Side-chain replacements in a minibinder against an N-acetyltransferase

The target is an N-acetyltransferase from Pseudomonadota, or possibly one domain of it: MIEWRFRDATEDDFEPLLAIRIDVMREHLERVFRYKPSRARRIFREHFAEPGMRAIMIEGELGGCVAFRKGADAIKLDSFYLHRRHHNSGLGTIILKVLLAEADAAGLPVRLDVLTGSKADRFYLRHGFVKLSEDEIEGHYERPPPPPAGAPPPITGEE

The starting minibinder is: GFTEEEKKIMKEVREVLEEIKKDIKNVSDELFDKLFNLYKKHPHLVKEVIKEMGDPKLKEFFKVLLAFNKGMAGFPARLIQ

In silico complex, binder last:
Amino acid sequence: MIEWRFRDATEDDFEPLLAIRIDVMREHLERVFRYKPSRARRIFREHFAEPGMRAIMIEGELGGCVAFRKGADAIKLDSFYLHRRHHNSGLGTIILKVLLAEADAAGLPVRLDVLTGSKADRFYLRHGFVKLSEDEIEGHYERPPPPPAGAPPPITGEE
Amino acid sequence: GFTEEEKKIMKEVREVLEEIKKDIKNVSDELFDKLFNLYKKHPHLVKEVIKEMGDPKLKEFFKVLLAFNKGMAGFPARLIQ
Repeated sequence: MIEWRFRDATEDDFEPLLAIRIDVMREHLERVFRYKPSRARRIFREHFAEPGMRAIMIEGELGGCVAFRKGADAIKLDSFYLHRRHHNSGLGTIILKVLLAEADAAGLPVRLDVLTGSKADRFYLRHGFVKLSEDEIEGHYERPPPPPAGAPPPITGEE
Repeated sequence: GFTEEEKKIMKEVREVLEEIKKDIKNVSDELFDKLFNLYKKHPHLVKEVIKEMGDPKLKEFFKVLLAFNKGMAGFPARLIQ
């Protein structure tokens, strides 16, 4: 198993994480509109400043990030990016399962958004998320918390 | 129906999107900011105008812009497998 861990993101992580974000999105950005570094930096600064950004360390090096933003009633998951060298390795699934276990321990649902037409929804549906709503642009998904202790497990669909 | 205020906002959104459509590959920062500010204040109206205009390239532009600006968890999907 590949060694990995979370830590809180720090200012030293900003530029490396921005570079990962741009690299993984470059294909889509350049296909649709011209990429502008100053705009990307400004936008990521806003996301980076919000509470809940975590660095993902992989074999001692910065390998990605995820935002896991706890609120009073739900946890918002966003900004989940891994360096390209860790794509299609199963690591994203392992990390997601750890995050969902944290949510279960807190008794909170997890919410996220997926672009309509993206295959990413299949991934989240396999992990207990359900679609709450959708329009032509995006779908809103929620993974409900586990039932109270002693209750029967919920019935979930299989892939 | 939309209210008169909502119709006024939708007209502004449509004007911005028509400008973006003219050169979708080279949208200025000012035009991006105008659209995103309208979206933050009136997300349902912006989506409604995009739906009404029915332009596939404009819809794709907005989806990519939204994913990049919101930090969506599922874009691109392969990053998390």

All structures and binding outcomes here are computed predictions, with no experimental measurements behind them.

Trial 1. The binder replacement N26Y leaves predicted affinity about the same. Loop residue Asn26 hydrogen-bonds to target Arg34, whereas tyrosine rests against that arginine, apparently an even trade. The starting design remains the reference, the best design so far, on which each trial is built.

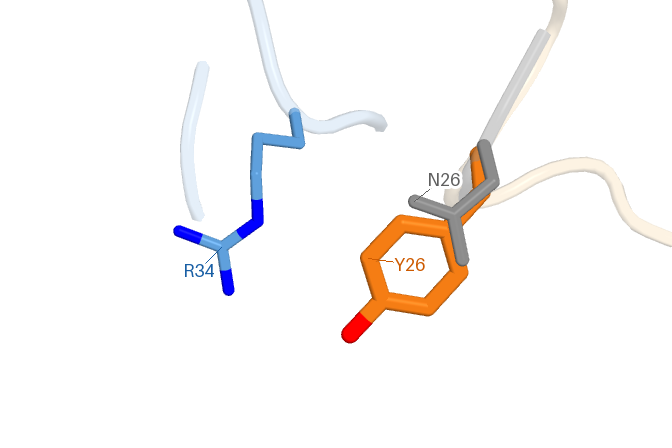
N26Y beside target Arg34, with the old side chain gray, the new one orange and the target blue. Throughout, dashed lines are the polar contacts of just the one model drawn; a bond that most other predictions lack is treated as absent in the text.

Trial 2. Together, D33W and I80V are predicted to stabilize the complex, and both enter the reference. In helix 2, Asp33 forms a salt bridge with target Arg42, while tryptophan covers target Arg39, Arg42 and Ile43. Near the binder's C-terminus, valine loses the contacts Ile80 makes with target Phe80, Phe123 and Tyr124. The added helix packing may outweigh that loss, but this trial cannot separate the two.

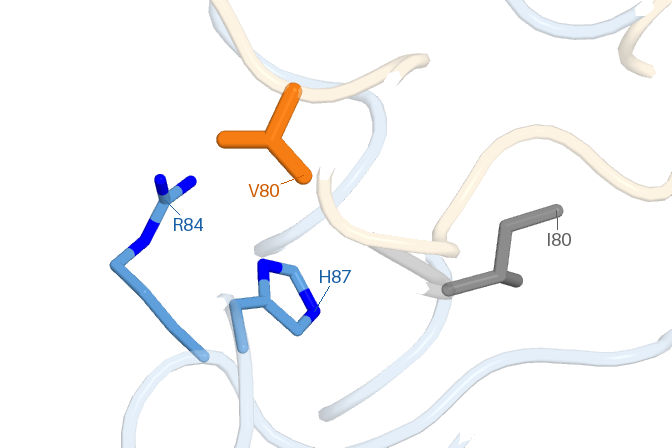
I80V near target Arg84 and His87, with the old binder laid onto the new pose.

Trial 3. With V27K, F32E and K70S, predicted affinity decreases, so the reference stands. Position 27 loses its backbone hydrogen bond to target Arg39. Glu32 pairs with that arginine but gives up packing against target Phe33 and Ile43, and Ser70 cannot keep lysine's salt bridges to target Asp113 and Glu138. Any of these losses could contribute.

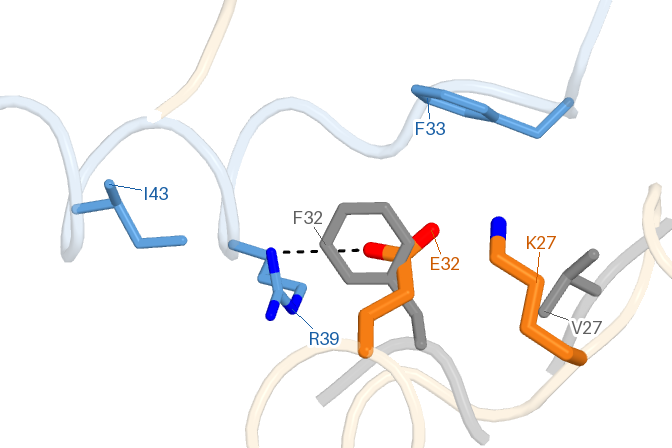
F32E and V27K with target Phe33, Arg39 and Ile43.

Trial 4. Restoring isoleucine through V80I makes little difference to predicted affinity, and Val80 stays. The longer side chain again reaches target Phe80, Phe123 and Tyr124, without evident benefit. Since this variant differs from the start only by D33W, tryptophan appears responsible for the gain in trial 2.

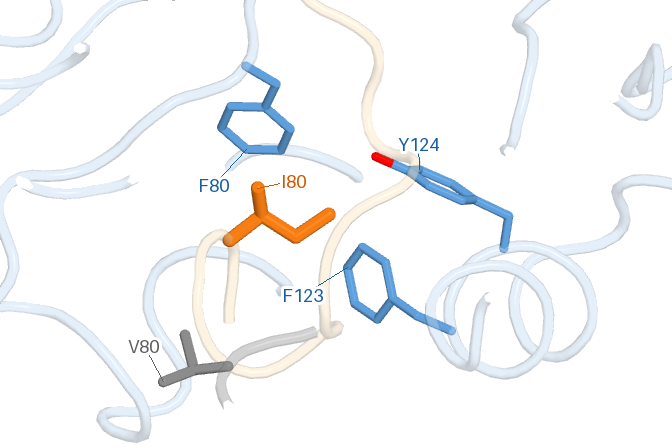
V80I with target Phe80, Phe123 and Tyr124, the old binder overlaid on the new pose.

Trial 5. The R78K variant is predicted to bind about as tightly as the reference and is not kept. Binder Arg78 has no steady partner, and lysine sits near the like charge of target Arg84. Neither residue offers an evident attraction.

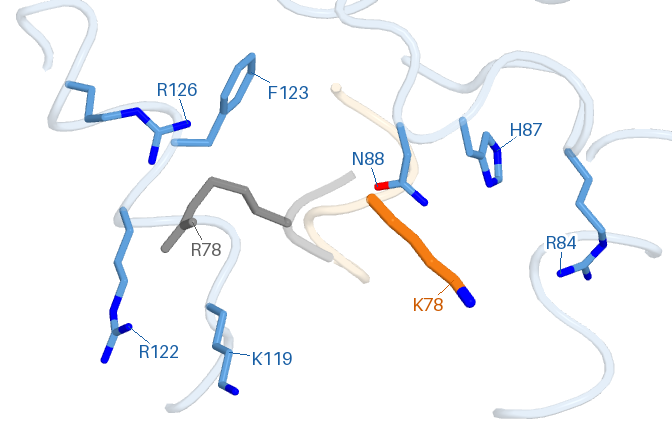
R78K and its target surroundings, including Arg84, His87 and Asn88.

Trial 6. Combining F75N, A77F and R78K has no clear effect on predicted affinity, and none is retained. Position 75 trades a glancing contact with target Val24 for one with His28. Previously unengaged, positions 77 and 78 now lie against target Lys119 and His87 respectively, though the lysine is again near target Arg84.

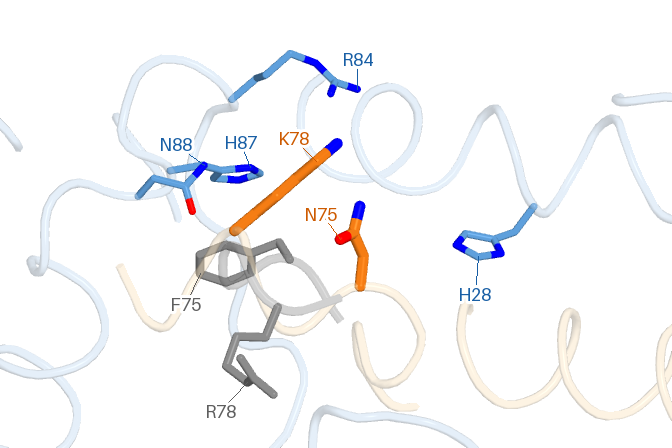
R78K and F75N with target His28, Arg84, His87 and Asn88, the old binder overlaid on the new pose.

Trial 7. Under P76L, R78S and V80Q, predicted affinity holds roughly level, and the reference is unchanged. The old residues hardly engage the target, and the new ones only graze its Ala120, His87 and Asn88. Such loose contact may explain why this loop accepts very different side chains.

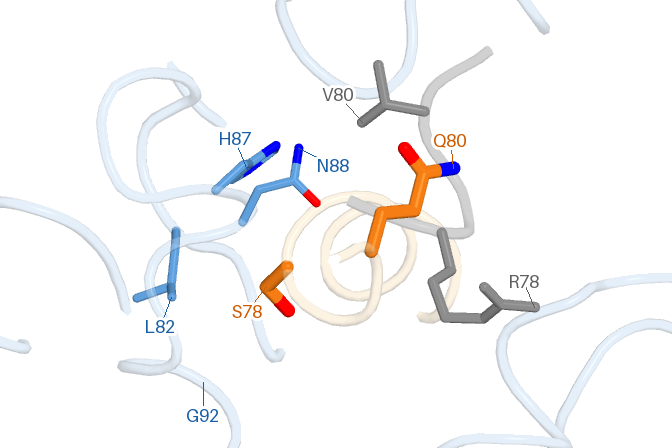
R78S and V80Q near target Leu82, His87, Asn88 and Gly92, the old binder overlaid on the new pose.

Trial 8. The set W33D, A73S and F75V is predicted to destabilize the complex and is dropped. Asp33 exchanges tryptophan's broad packing for a salt bridge to target Arg42. Polar Ser73 loses alanine's contact with target Tyr124, while Val75 settles against target Phe80. Lost nonpolar contact at binder position 33, 73 or both is a plausible cause.

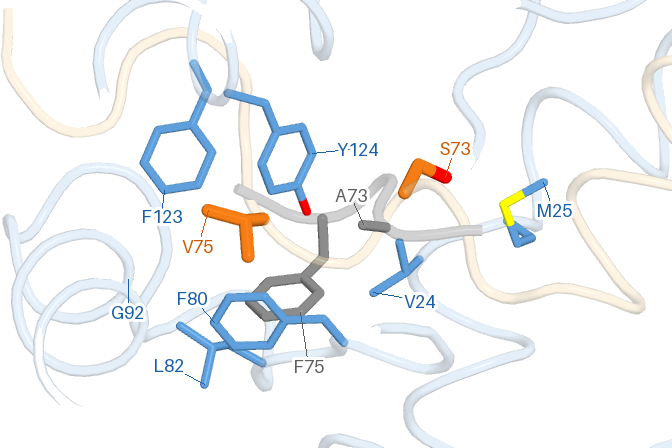
A73S and F75V among target residues including Val24, Phe80 and Tyr124.

Trial 9. A binder carrying S28Q and W33E is predicted to bind far more weakly and is discarded. In the reference, the Ser28 backbone hydrogen-bonds to target Arg39, and Trp33 lies across target Arg39, Arg42 and Ile43. Glutamate might seem suited to those arginines, but the variant cannot be placed reliably on the target, so its contacts offer no explanation.

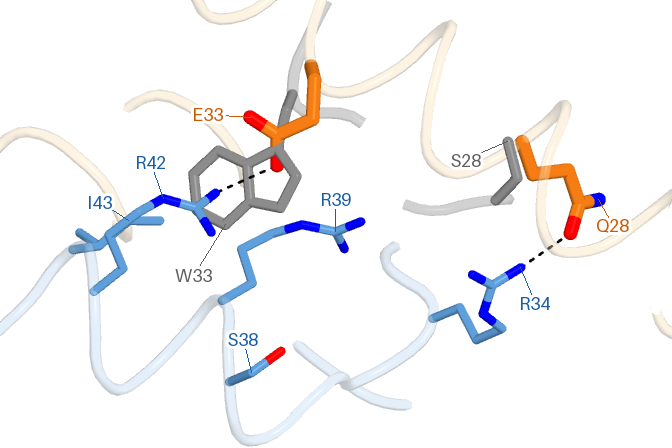
W33E and S28Q with target residues including Arg39, Arg42 and Ile43.

Trial 10. Predicted affinity decreases with D29L, F75Y and L79F, and the reference holds. Leu29 touches target Arg39 but forfeits aspartate's salt bridges to it and to target Lys36. Tyr75 gains packing against target Met25 and His28, as does Phe79 against target His87. The lost charge pairs may cost more than the rings return.

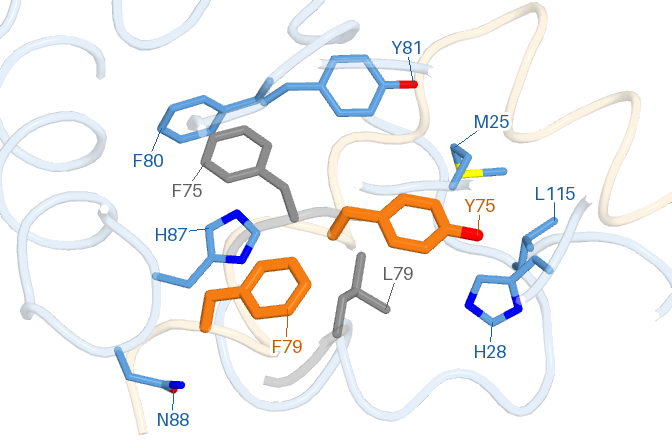
F75Y and L79F near target residues including Met25, His28 and His87.

Trial 11. With F61Y, A73M and V80I, predicted affinity increases, and all three join the reference. Tyr61 keeps phenylalanine's contacts with target Val32 and Phe33. Where Ala73 meets only target Tyr124, methionine also reaches the target's Leu77, Asp78, Phe80 and Leu112, and its backbone bonds to that of target Asp113. Ile80, unlike valine, engages target Ala120 and Phe123 and makes a backbone hydrogen bond to target Thr93. Filling the largely hydrophobic pocket around Met73 is a likely explanation, though it is not isolated here.

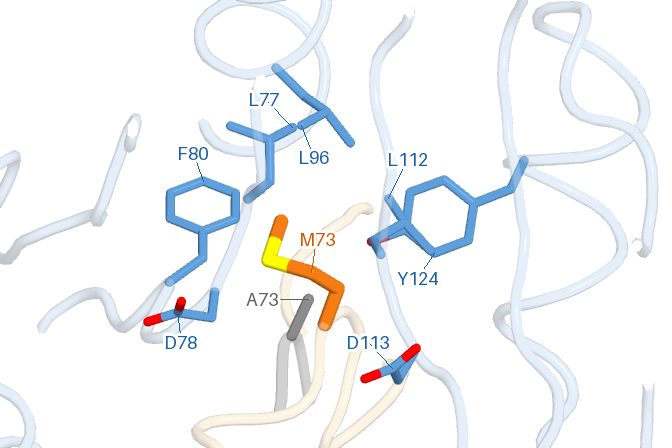
A73M among target residues including Leu77, Phe80, Leu112 and Tyr124.

Trial 12. The pair V27S and F32M is predicted to stabilize the complex and is carried forward. Ser27 loses valine's backbone hydrogen bond to target Arg39, and flexible Met32 stays against that arginine but leaves target Ile43. These local losses do not explain the gain. A shift in fit may contribute, since binder Tyr39 now hydrogen-bonds to target Glu138.

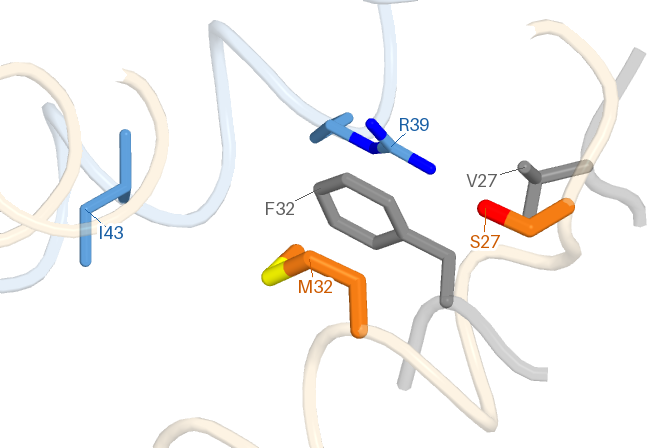
F32M and V27S beside target Arg39 and Ile43.

Trial 13. After E60R and A67M in helix 4, the binder is predicted to bind more weakly, so neither is kept. Reversing the charge at position 60 removes a salt bridge to target Arg31. Met67 retains alanine's contact with target Leu115 and adds target Met25, but binder Phe75 loses its hold on that leucine. Either charge mismatch or crowding could be responsible.

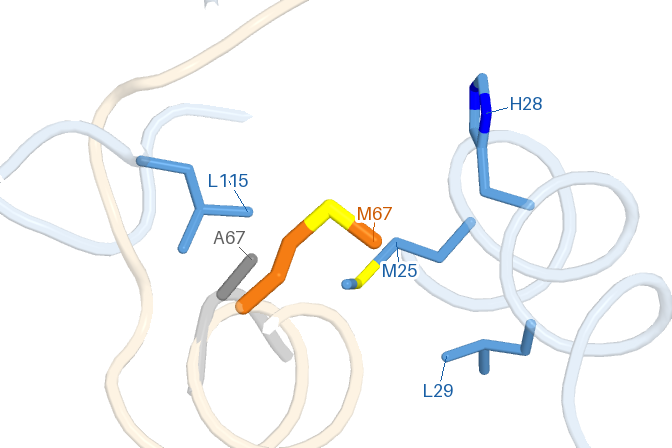
A67M with target Met25, His28, Leu29 and Leu115.

Trial 14. L79M is essentially neutral for predicted affinity, and leucine stays. Binder Leu79 lies against target Val24, Tyr81 and His87, while methionine exchanges the first of these for target Phe80 and Leu82. This surface seems to accommodate either nonpolar chain.

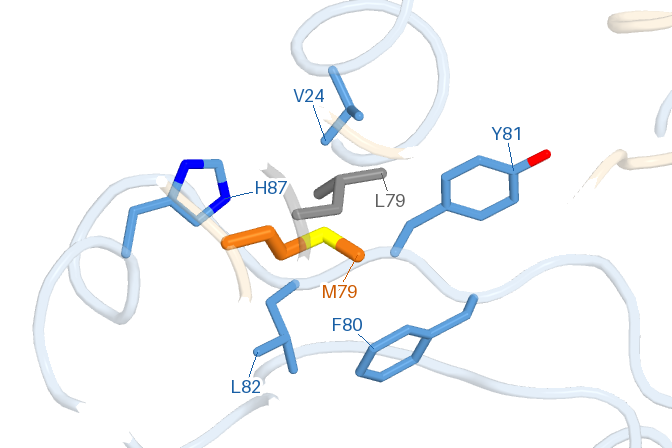
L79M with target Val24, Phe80, Tyr81, Leu82 and His87.

Trial 15. Jointly, K51S and K59L are predicted to destabilize the complex, and both lysines remain. Position 51 only brushes target Glu136 in either form. Leu59 preserves packing against target Glu136 and Ile137 but cannot form lysine's salt bridge to the glutamate, suggesting that this acidic stretch prefers a positive partner.

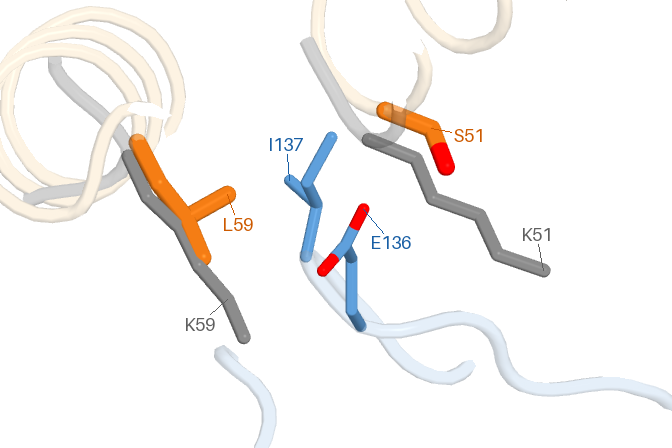
K59L and K51S beside target Glu136 and Ile137.

Trial 16. With W33D alone, predicted affinity increases, giving a new reference. Tryptophan's packing against target Arg42 and Ile43 gives way to salt bridges with target Arg39 and Arg42. Binder Ser27 and Met32 also gain contacts with target Lys36. Since trials 2 and 4 favor tryptophan, the preference appears to depend on context, perhaps on the intervening replacements at positions 27 and 32.

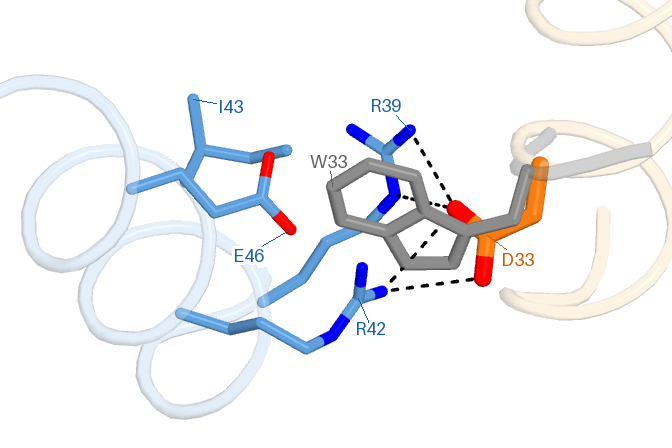
W33D with target Arg39, Arg42, Ile43 and Glu46.

Trial 17. The variant with Y61F, M73A and P76F is predicted to bind more weakly and is set aside. Position 61 keeps its partners. Ala73 gains a backbone hydrogen bond to target Tyr124 but loses packing against that residue and target Asp78 and Phe80. Phe76 stays on target Val24 and trades target His28 for Met25 and Tyr81. A partly emptied pocket would fit trial 11, although losing proline's rigidity may also matter.

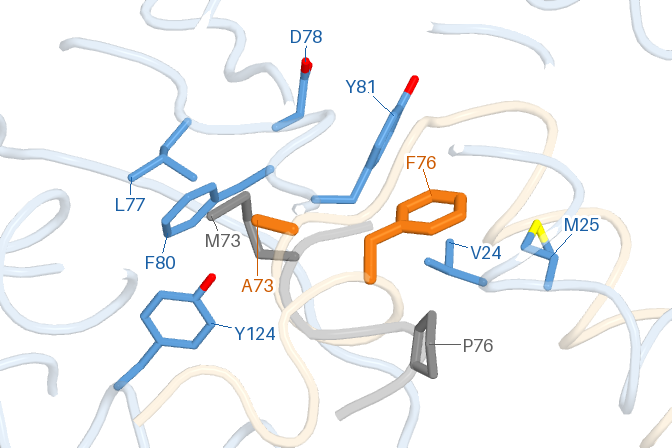
M73A and P76F among target residues including Val24, Leu77, Phe80 and Tyr124.

Trial 18. Predicted affinity decreases under F62I and V64F, leaving the reference in place. Ile62 still meets target Ile137. Phe64 keeps valine's contacts with target Leu29, Val32 and Phe33 and adds His28, while binder Asn26 and Lys47 lose contacts elsewhere. The bulkier ring may disturb the seating of helix 4, but the two replacements are not tested separately.

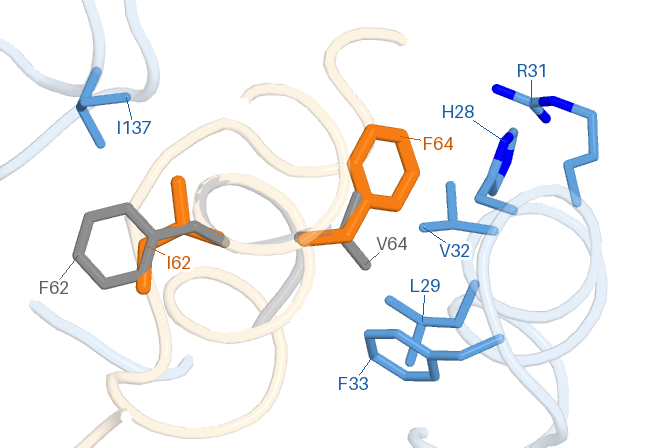
V64F and F62I with target residues including His28, Val32, Phe33 and Ile137.

Trial 19. On its own, Y61F leaves predicted affinity much as it is, so Tyr61 stays. Both rings lie against target Val32 and Phe33, and the hydroxyl seems dispensable. This points to position 73 or 76 for the loss in trial 17 and, with trial 4, indirectly supports Met73 as the main contributor in trial 11.

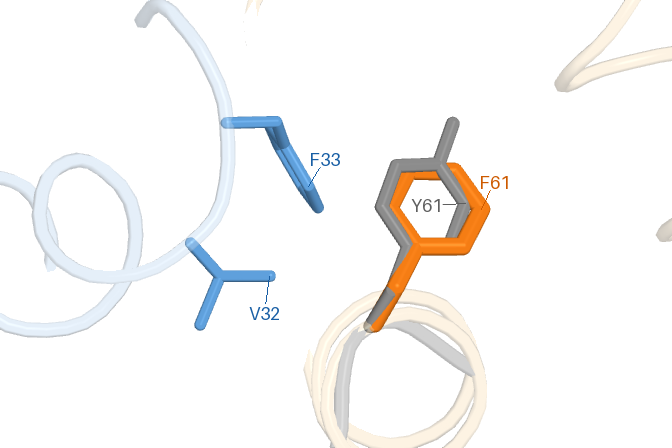
Y61F beside target Val32 and Phe33.

The best design overall is the reference from trial 16. It differs from the start by V27S, F32M, F61Y and A73M and is predicted to bind far more tightly, with a confidently modelled interface.

Its sequence is: GFTEEEKKIMKEVREVLEEIKKDIKNSSDELMDKLFNLYKKHPHLVKEVIKEMGDPKLKEYFKVLLAFNKGMMGFPARLIQ

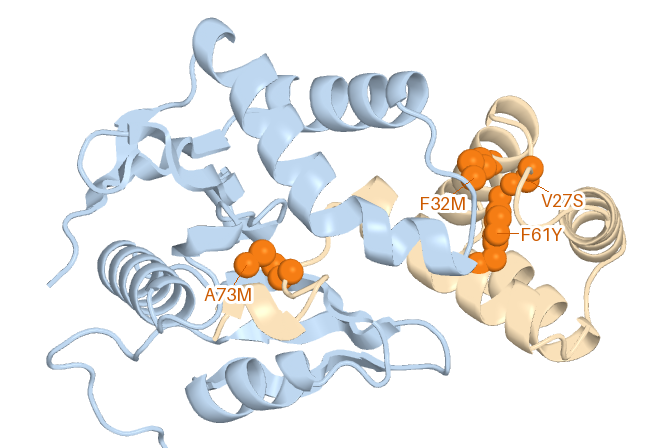
The whole final complex, with the target pale blue, the binder pale orange and side chains that differ from the start as orange spheres.

For this target, the predictions favor a nonpolar face on binder helix 4: either aromatic ring tested at position 61, compact Val64 and Ala67, and Phe68 against target Met25, Leu29 and Ile43. In the following loop, they favor a long hydrophobic side chain at position 73, reaching target Leu77, Phe80, Leu112 and Tyr124. Binder positions 78 to 80 are more tolerant.

Around this core, the predictions favor complementary charges. Binder Asp29 and Asp33 face the target's Lys36, Arg39 and Arg42, while binder Lys47, Lys59 and Lys70 meet the target's Asp113, Asp135, Glu136 and Glu138. Aspartate is preferred at position 33 alongside Ser27 and Met32, whereas tryptophan does better in the starting background. The changes to avoid, each seen only in combination with others, are removing the charges at binder positions 29, 59 and 70, reversing the charge at 60, placing glutamate at 32 or 33, enlarging 64 or 67, and shortening Met73.